Antibody changes against a PadR-like regulator

The surface this antibody Fv covers is mostly helical and rich in charge. It joins a largely acidic stretch, dotted with leucines, to a more basic stretch near the C-terminus. The target is a PadR-like family transcriptional regulator from Heyndrickxia coagulans, possibly one domain of it.

Target sequence: MLYKDIFALKVYFIQYIPEEKILPLFQDQLDQREQKLSELKSRYQLIFAQREEKMGLVADELGHYLVLTKAISREESYVDWLKKSIRFIRQKR

Starting design: VH: QVQLQESGAEVMKPGASVKISCKATGYFLSVINMEWVKQRPGHGLEWIGEIYPGKGDTYYNEKFKGKATFTADTSSNTAYMQLSSLTSEDSAVYYCARLNPNPAYWGQGTTLTVSS VL: DIELTQSPATLSVTPGDSVSLSCRASQSILKLLHWYQQKSHESPRLLIKYASTLMSGIPSRFSGSGSGTDFTLSINSVETEDFGMYFCQQVYTQPLTFGGGTKLEIK

Modelled complex:
């Protein structure tokens, strides 16, 4: 379900987008998702990446870890989909 | 703040192989794609291909299939291009780049000289 | 592959002149063309994306126009820092390709 994803809605109606604006539209969204993903990875690096595995995560760290890694996973999937979509659009030309 | 630092100039003999590195700082290599470009005087710029280091997907210009091989090490934030079976036609400056226009980044270039 | 033909190969001007550099594509690439500047012994720098959008930090004396097959990079009142090579690049289809370049040099 695409409740807050205006981009996916625009893509669903792609036939109404001028052809010369399709790739720039995808590229702009890719840039936004890459920036967000980079911010999330920076936060992960600062908070968690330097910790030893054997020390484990205490209770208040566990919730933060799970939410942050879920956010990273979501943005990684979005970035991957955008990259593949751009390649697909360029290959059909 | 983002920088792409390539390995230093190389002088190689025909038939050898060379591996050019491109270290990213200020950005996670696993987030972006990395592209490679060849520049020779009189031949302009040629796109060699790209790697998406997060998933390891690679895409090559048909002209360079079998010549170039891309790899990446996300733990060291470094991408690599190997050029095999070197000839004098491989003498060029090689760039790693992010050609995404928002923003675009280029390495400083690696000069490869192939001579007997 | 899409060929991009740049003309002239060399353009000799005096600082303060206004110039136009041409890039012609072998087929329509819509507006999916970028312009790069490359100074001697430096990496290329992106000036203009998508034919006409000026990149942040690029002086306003640079502008781009065109669509389809014919594209122009214009420099209004060339400054000494503008001398160098200029390349166009199409991003319409794979493989991505570049023009042969135009050298902008001091007269």
């Amino acid at each position: 379900m695409l409740y807050k994803d205006i981009f996916a809605l625009k893509v669903y109606f792609i036939q109404y987008i001028p052809e010369e604006k399709i790739l720039p539209l995808f590229q702009d969204q890719l840039d936004q998702r890459e920036q967000k993903l980079s911010e999330l990875k920076s936060r992960y690096q600062l908070i968690f990446a330097q910790r030893e595995e054997k020390m484990g995560l205490v209770a208040d760290e566990l919730g933060h870890y799970l939410v942050l890694t879920k956010a990273i996973s979501r943005e990684e999937s979005y970035v991957d989909w955008l990259k593949k979509s751009i390649r697909f659009i360029r290959q059909k030309r | 703040q983002v920088q792409l630092q390539e390995s230093g100039a190389e002088v190689m003999k025909p038939g050898a192989s060379v591996k050019i590195s491109c270290k990213a700082t200020g950005y996670f290599l696993s987030v972006i794609n990395m592209e490679w470009v060849k520049q020779r005087p009189g031949h302009g710029l040629e796109w060699i291909g790209e790697i998406y280091p997060g998933k390891g997907d690679t895409y090559y210009n048909e002209k360079f299939k079998g010549k170039a091989t891309f790899t990446a090490d996300t733990s060291s934030n470094t991408a690599y291009m190997q050029l095999s079976s070197l000839t004098s036609e491989d003498s060029a400056v090689y760039y790693c780049a992010r050609l995404n226009p928002n923003p675009a980044y280029w390495g400083q270039g690696t000069t490869l000289t192939v001579s007997s | 592959d899409i060929e991009l033909t740049q003309s002239p190969a060399t353009l000799s001007v005096t600082p303060g002149d206004s110039v136009s550099l041409s890039c012609r594509a072998s087929q329509s690439i819509l507006k999916l063309l970028h312009w790069y500047q490359q100074k001697s012994h430096e990496s290329p720098r992106l000036l203009i994306k998508y034919a006409s959008t000026l990149m942040s930090g690029i002086p306003s004396r640079f502008s781009g126009s065109g669509s389809g097959t014919d594209f122009t990079l214009s420099i209004n009142s060339v400054e000494t820092e503008d001398f160098g090579m200029y390349f166009c690049q199409q991003v319409y289809t794979q493989p991505l390709t570049f023009g042969g370049g135009t050298k902008l040099e001091i007269k």

All structures and outcomes here are computed, with a model's judgment of the interface standing in for an assay. Binder residues are marked HC (heavy chain) or LC (light chain), and unmarked residues belong to the target. Numbering is sequential along each chain. Each round alters the incumbent, the best design so far.

Round 1. The changes are LC L30N/Y92P. LC Leu30, in CDR-L1, lies against Glu19 and Glu20, while LC Tyr92, in CDR-L3, rests on Arg93 and hydrogen-bonds to it through the backbone. The variant is predicted to be much the weaker binder, so the starting design stays. It has no reliable pose. Proline may distort the loop, or asparagine may give up useful nonpolar contact.

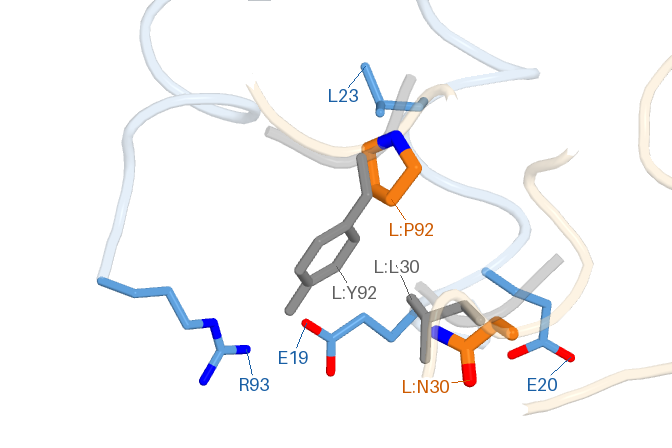
LC L30N/Y92P near Glu19, Glu20 and Arg93, with old side chains gray, new ones orange and target residues blue. Only one of the repeated predictions is pictured each time, with dashes for its possible hydrogen bonds; the text counts only contacts that most of the models share.

Round 2. This round makes HC V31I/M34L/G54K and LC T93K. HC Val31, in CDR-H1, touches Glu34, Leu37 and Lys41, and its backbone bonds to Lys83. LC Thr93 hydrogen-bonds to the Arg90 backbone; HC Met34 and HC Gly54 make no lasting contact. Predicted affinity goes up, and the whole set is carried forward. HC Ile31 keeps the old contacts and adds Ser38. HC Lys54, in CDR-H2, meets Glu76 and forms a salt bridge with Asp80. HC Leu34 stays off the target, and LC Lys93 only grazes it. Fuller packing and the new charge pair plausibly help, though neither is tested alone.

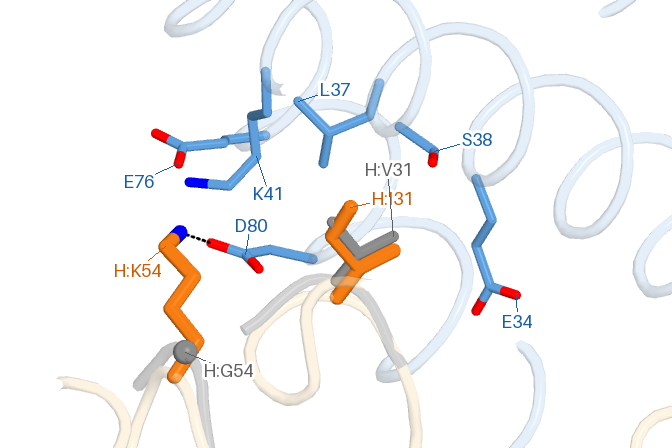
HC V31I/G54K beside Glu34, Leu37, Ser38, Lys41, Glu76 and Asp80.

Round 3. The changes are HC F28L/Y52D/N100Q and LC K31G. HC Phe28 covers Lys41, Ser42 and Gln45. HC Tyr52 lies on Asp80 and Lys83, hydrogen-bonding to the former. HC Asn100, in CDR-H3, bonds to Gln27, Asp31 and Glu34, and LC Lys31 brushes Glu20. Modelled affinity turns out about unchanged, and the incumbent stays. HC Leu28 retains only Lys41 and HC Gln100 only Gln27, while HC Asp52 pairs with Lys83 but sits near the like-charged Asp80. Gains and losses may cancel.

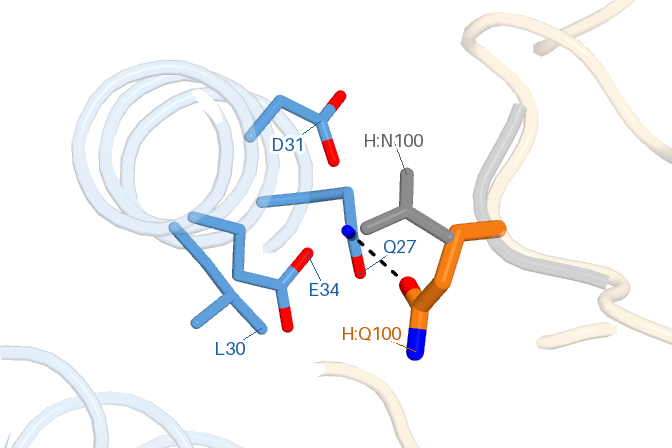
HC N100Q among Gln27, Leu30, Asp31 and Glu34.

Round 4. HC I31T replaces the isoleucine that spans Glu34, Leu37, Ser38 and Lys41. Built from the incumbent, this variant is expected to bind far more weakly and is dropped. Threonine keeps Leu37, Lys41 and the backbone bond to Lys83, but loses Glu34 and Ser38. The site probably needs nonpolar bulk to cover the leucine and the carbon stems of its charged neighbors.

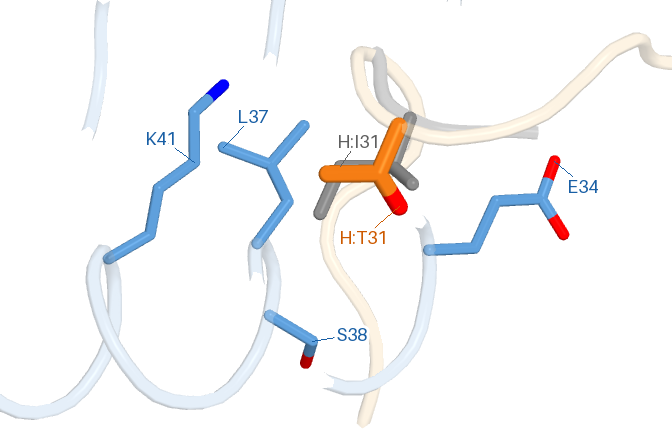
HC I31T facing Glu34, Leu37, Ser38 and Lys41.

Round 5. The changes are HC P103R and LC Y92V. HC Pro103, in CDR-H3, has no stable target contact, and LC Tyr92 leans on Arg93. Computed affinity moves up, making this the incumbent. HC Arg103 lies along Asp31 and Gln35 and forms a salt bridge with Asp31, while LC Val92 still meets Arg93. HC Asn100 loses its bonds to Gln27 and Asp31. A positive charge reaching the acidic stretch is the likelier source of the gain, but the changes are not separated.

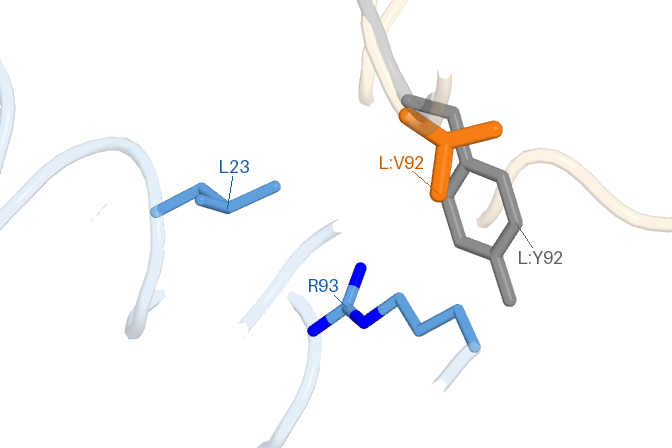
LC Y92V next to Leu23 and Arg93.

Round 6. This round makes HC N100Y and LC L30Y/Y50E/V92E. HC Asn100 now only skims Gln27, Asp31 and Glu34. LC Leu30 touches Glu19 and Glu20, LC Tyr50 in CDR-L2 covers Pro24, and LC Val92 meets Arg93. Predicted affinity turns out far lower, so none is kept. HC Tyr100 finds no lasting partner, yet LC Tyr30 adds Arg93, LC Glu92 forms a salt bridge with it, and LC Glu50 stays on Pro24. These contacts do not readily explain the fall, though LC Glu50 may be unwelcome on an already acidic stretch.

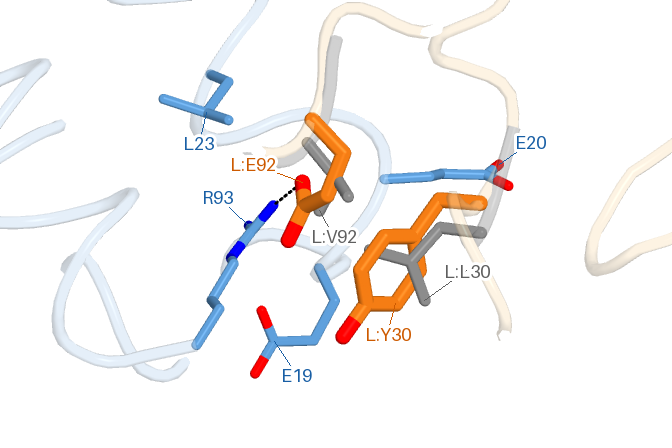
LC L30Y/V92E near Glu19, Glu20, Leu23 and Arg93.

Round 7. HC F28Q/I31H changes the CDR-H1 residues that together cover Glu34, Leu37, Ser38, Lys41, Ser42 and Gln45. The variant is modelled as much the weaker binder and is set aside. No dependable pose emerges. Both replacements are more polar and presumably cover this patch poorly, in line with round 4.

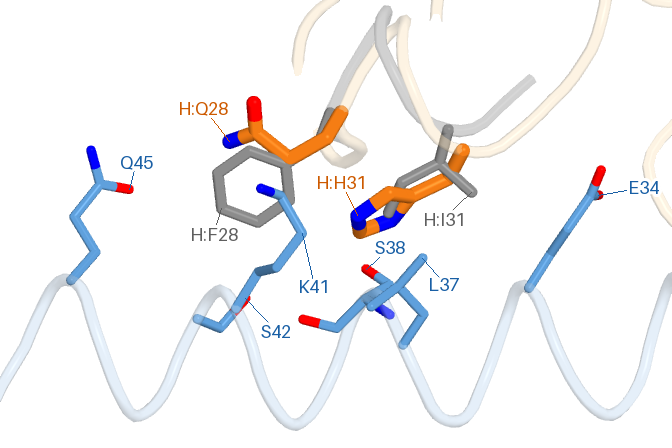
HC F28Q/I31H laid onto the earlier design's pose, beside Glu34, Leu37, Lys41 and Gln45.

Round 8. The changes are HC F28H/K54N/Y59Q/N100T. HC Phe28 rests on Lys41, Ser42 and Gln45, HC Lys54 pairs with Asp80, HC Tyr59 lies against Arg87, and HC Asn100 is at the fringe of contact. Predicted affinity drops sharply, and the incumbent holds. The complex cannot be placed with confidence. Losing nonpolar surface and a positive charge together could account for this, but no single change can be blamed.

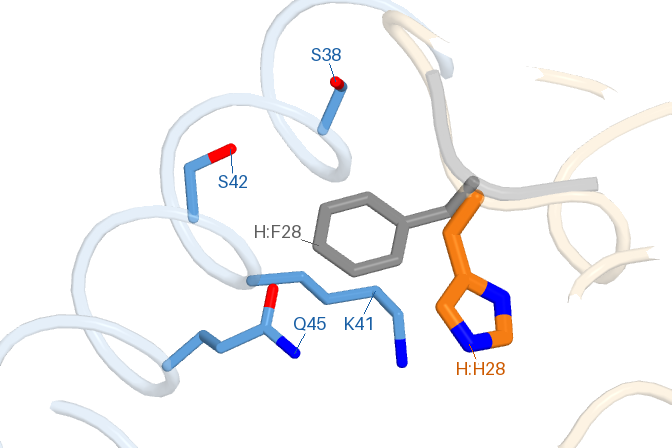
HC F28H overlaid on the earlier design's pose, near Ser38, Lys41, Ser42 and Gln45.

Round 9. HC N33D alters a CDR-H1 asparagine that touches and hydrogen-bonds to Lys83. Computed affinity turns out essentially the same, and asparagine is retained. The aspartate forms salt bridges with Lys83 and Arg87. The cost of stripping water from a charge may offset them, especially as HC Glu50 already pairs with Arg87.

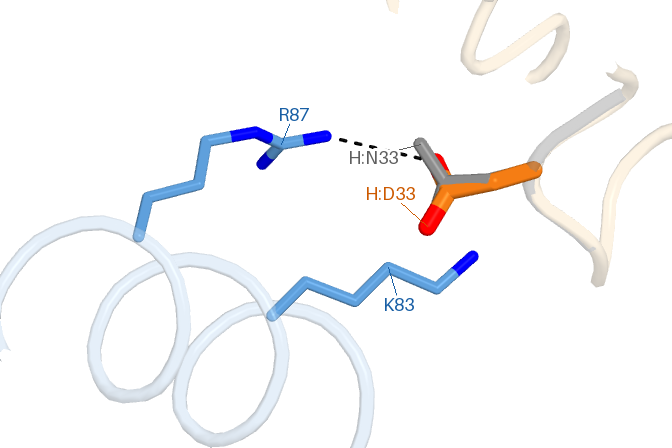
HC N33D with Lys83 and Arg87.

Round 10. This round makes HC I31Y/Y52D/R98N and LC L32F. HC Ile31 fills the patch around Leu37, HC Tyr52 contacts Asp80 and Lys83, HC Arg98 in CDR-H3 pairs with Glu34, and LC Leu32 sits on Leu23 and Pro24. The variant is predicted to bind far more weakly and is discarded. Its pose is uncertain. The larger rings may crowd their sites, and asparagine cannot replace the arginine's charge, but the individual effects are unknown.

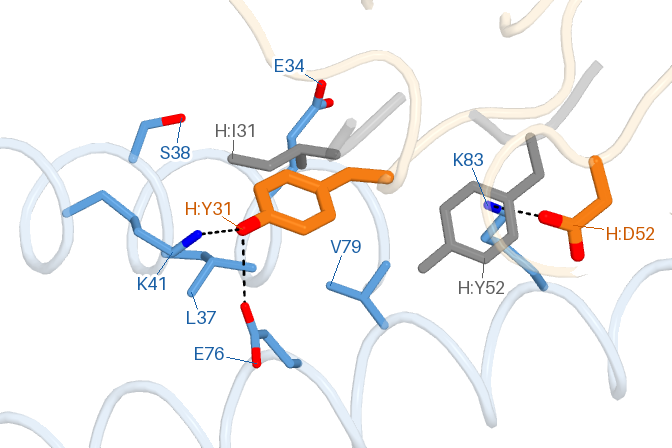
HC I31Y/Y52D near Glu34, Leu37, Lys41, Glu76, Val79 and Lys83.

Round 11. The changes are HC Y27F/K54N and LC Y50F/L96Y. HC Tyr27 touches Ser38 and hydrogen-bonds to the Glu34 backbone, and HC Lys54 pairs with Asp80. LC Tyr50 covers Pro24, while LC Leu96 just reaches Arg90. Expected affinity falls steeply, leaving the incumbent in place. With no trustworthy pose, the cause is open. The missing hydroxyl at HC position 27 and added bulk at LC position 96 are among the candidates.

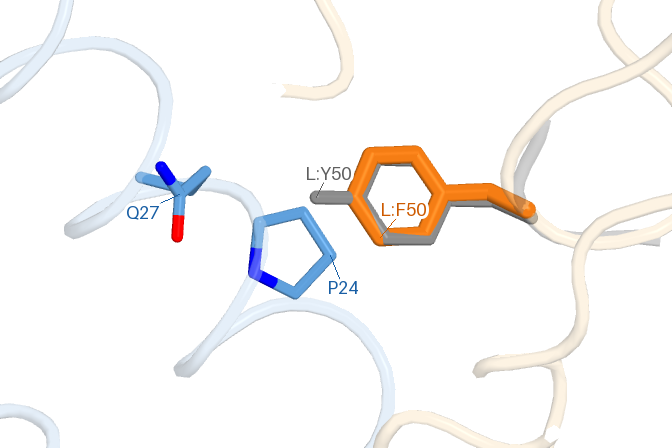
LC Y50F placed on the earlier design's pose, by Pro24 and Gln27.

Round 12. HC Y59W enlarges the CDR-H2 ring that lies against Arg87. Predicted affinity comes out about level, so tyrosine stays. Tryptophan makes the same contact and finds no new partner. Either flat ring seems adequate against the arginine.

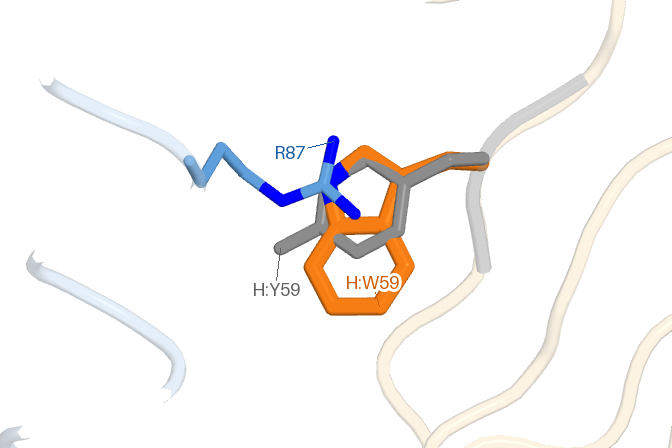
HC Y59W against Arg87.

Round 13. HC R98P replaces the arginine that forms a salt bridge with Glu34. This variant is computed to be the weaker binder and is not kept. Proline makes no lasting target contact, and although HC Asn100 and HC Asn102 gain hydrogen bonds to Asp31, bonds to Asp28 and Arg87 disappear elsewhere. The lost charge pair is the simplest explanation, though proline may also reshape CDR-H3.

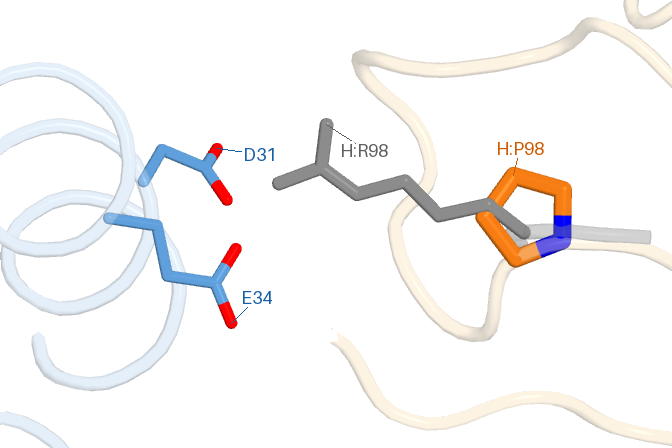
HC R98P near Asp31 and Glu34.

Round 14. HC I31T is now made in the round 5 incumbent, where the isoleucine still spans Glu34, Leu37, Ser38 and Lys41. Modelled affinity goes far down, and isoleucine remains. Threonine again loses Glu34 and Ser38, and a new hydrogen bond from HC Ser30 to Lys41 does not compensate. The same result in a second background supports a need for nonpolar packing here.

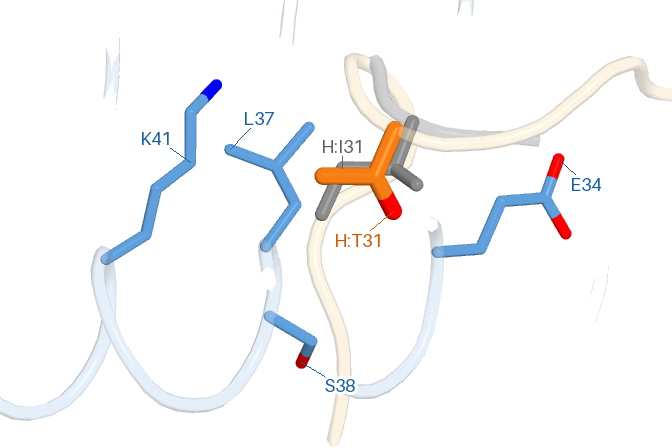
HC I31T alongside Glu34, Leu37, Ser38 and Lys41.

Round 15. HC Y52D is made alone, replacing the tyrosine that hydrogen-bonds to Asp80 and lies against it and Lys83. Predicted affinity turns out higher, and the variant becomes the incumbent. HC Asp52 forms a salt bridge with Lys83, despite sitting near Asp80, and HC Lys54 loses its pairing with Asp80. Elsewhere, HC Arg98 gains Asp31 and HC Asn100 bonds to Gln27. The new charge pairs probably outweigh the losses. In rounds 3 and 10, companion changes or the different background may have hidden this benefit.

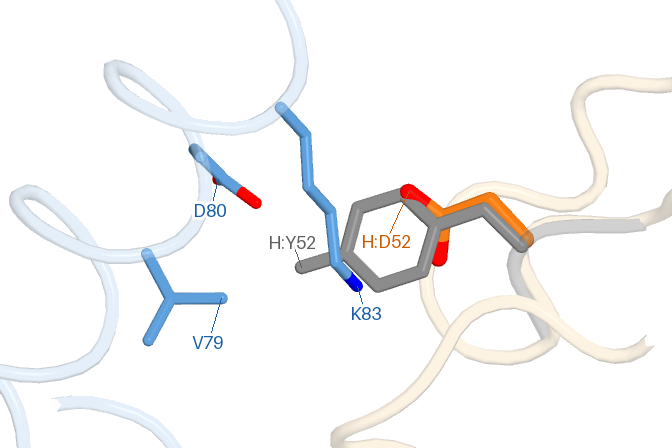
HC Y52D beside Val79, Asp80 and Lys83.

The best design overall carries HC V31I/M34L/Y52D/G54K/P103R and LC Y92V/T93K. It is predicted to bind far better than the start, with a confidently modelled interface.

Final design: VH: QVQLQESGAEVMKPGASVKISCKATGYFLSIINLEWVKQRPGHGLEWIGEIDPKKGDTYYNEKFKGKATFTADTSSNTAYMQLSSLTSEDSAVYYCARLNPNRAYWGQGTTLTVSS VL: DIELTQSPATLSVTPGDSVSLSCRASQSILKLLHWYQQKSHESPRLLIKYASTLMSGIPSRFSGSGSGTDFTLSINSVETEDFGMYFCQQVVKQPLTFGGGTKLEIK

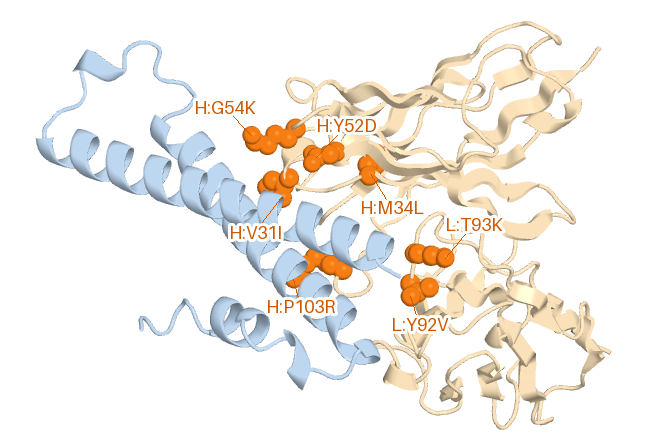
The whole final complex, with the target pale blue, the binder pale orange and side chains that differ from the start as orange spheres.

For this target, the predictions favor nonpolar cover around Leu37 and Lys41, with isoleucine at HC position 31 and phenylalanine retained at HC position 28. They favor arginine at HC position 98, and probably 103, facing Asp31 and Glu34. On the basic stretch, they favor aspartate at HC position 52 for Lys83, while Arg87 is met by HC Glu50 and either tyrosine or tryptophan at HC position 59. LC Leu30, LC Leu32 and LC Tyr50 cover the region from Glu19 to Pro24 and seem worth keeping, though they were changed only in groups.

The clearest things to avoid are threonine at HC position 31 and proline at HC position 98. Polar replacements for HC Phe28 and rings at HC position 31 also fare badly, but only in combination with other changes. Extra salt bridges do not always raise predicted affinity, as HC N33D shows, so each new charge needs weighing against its neighbors.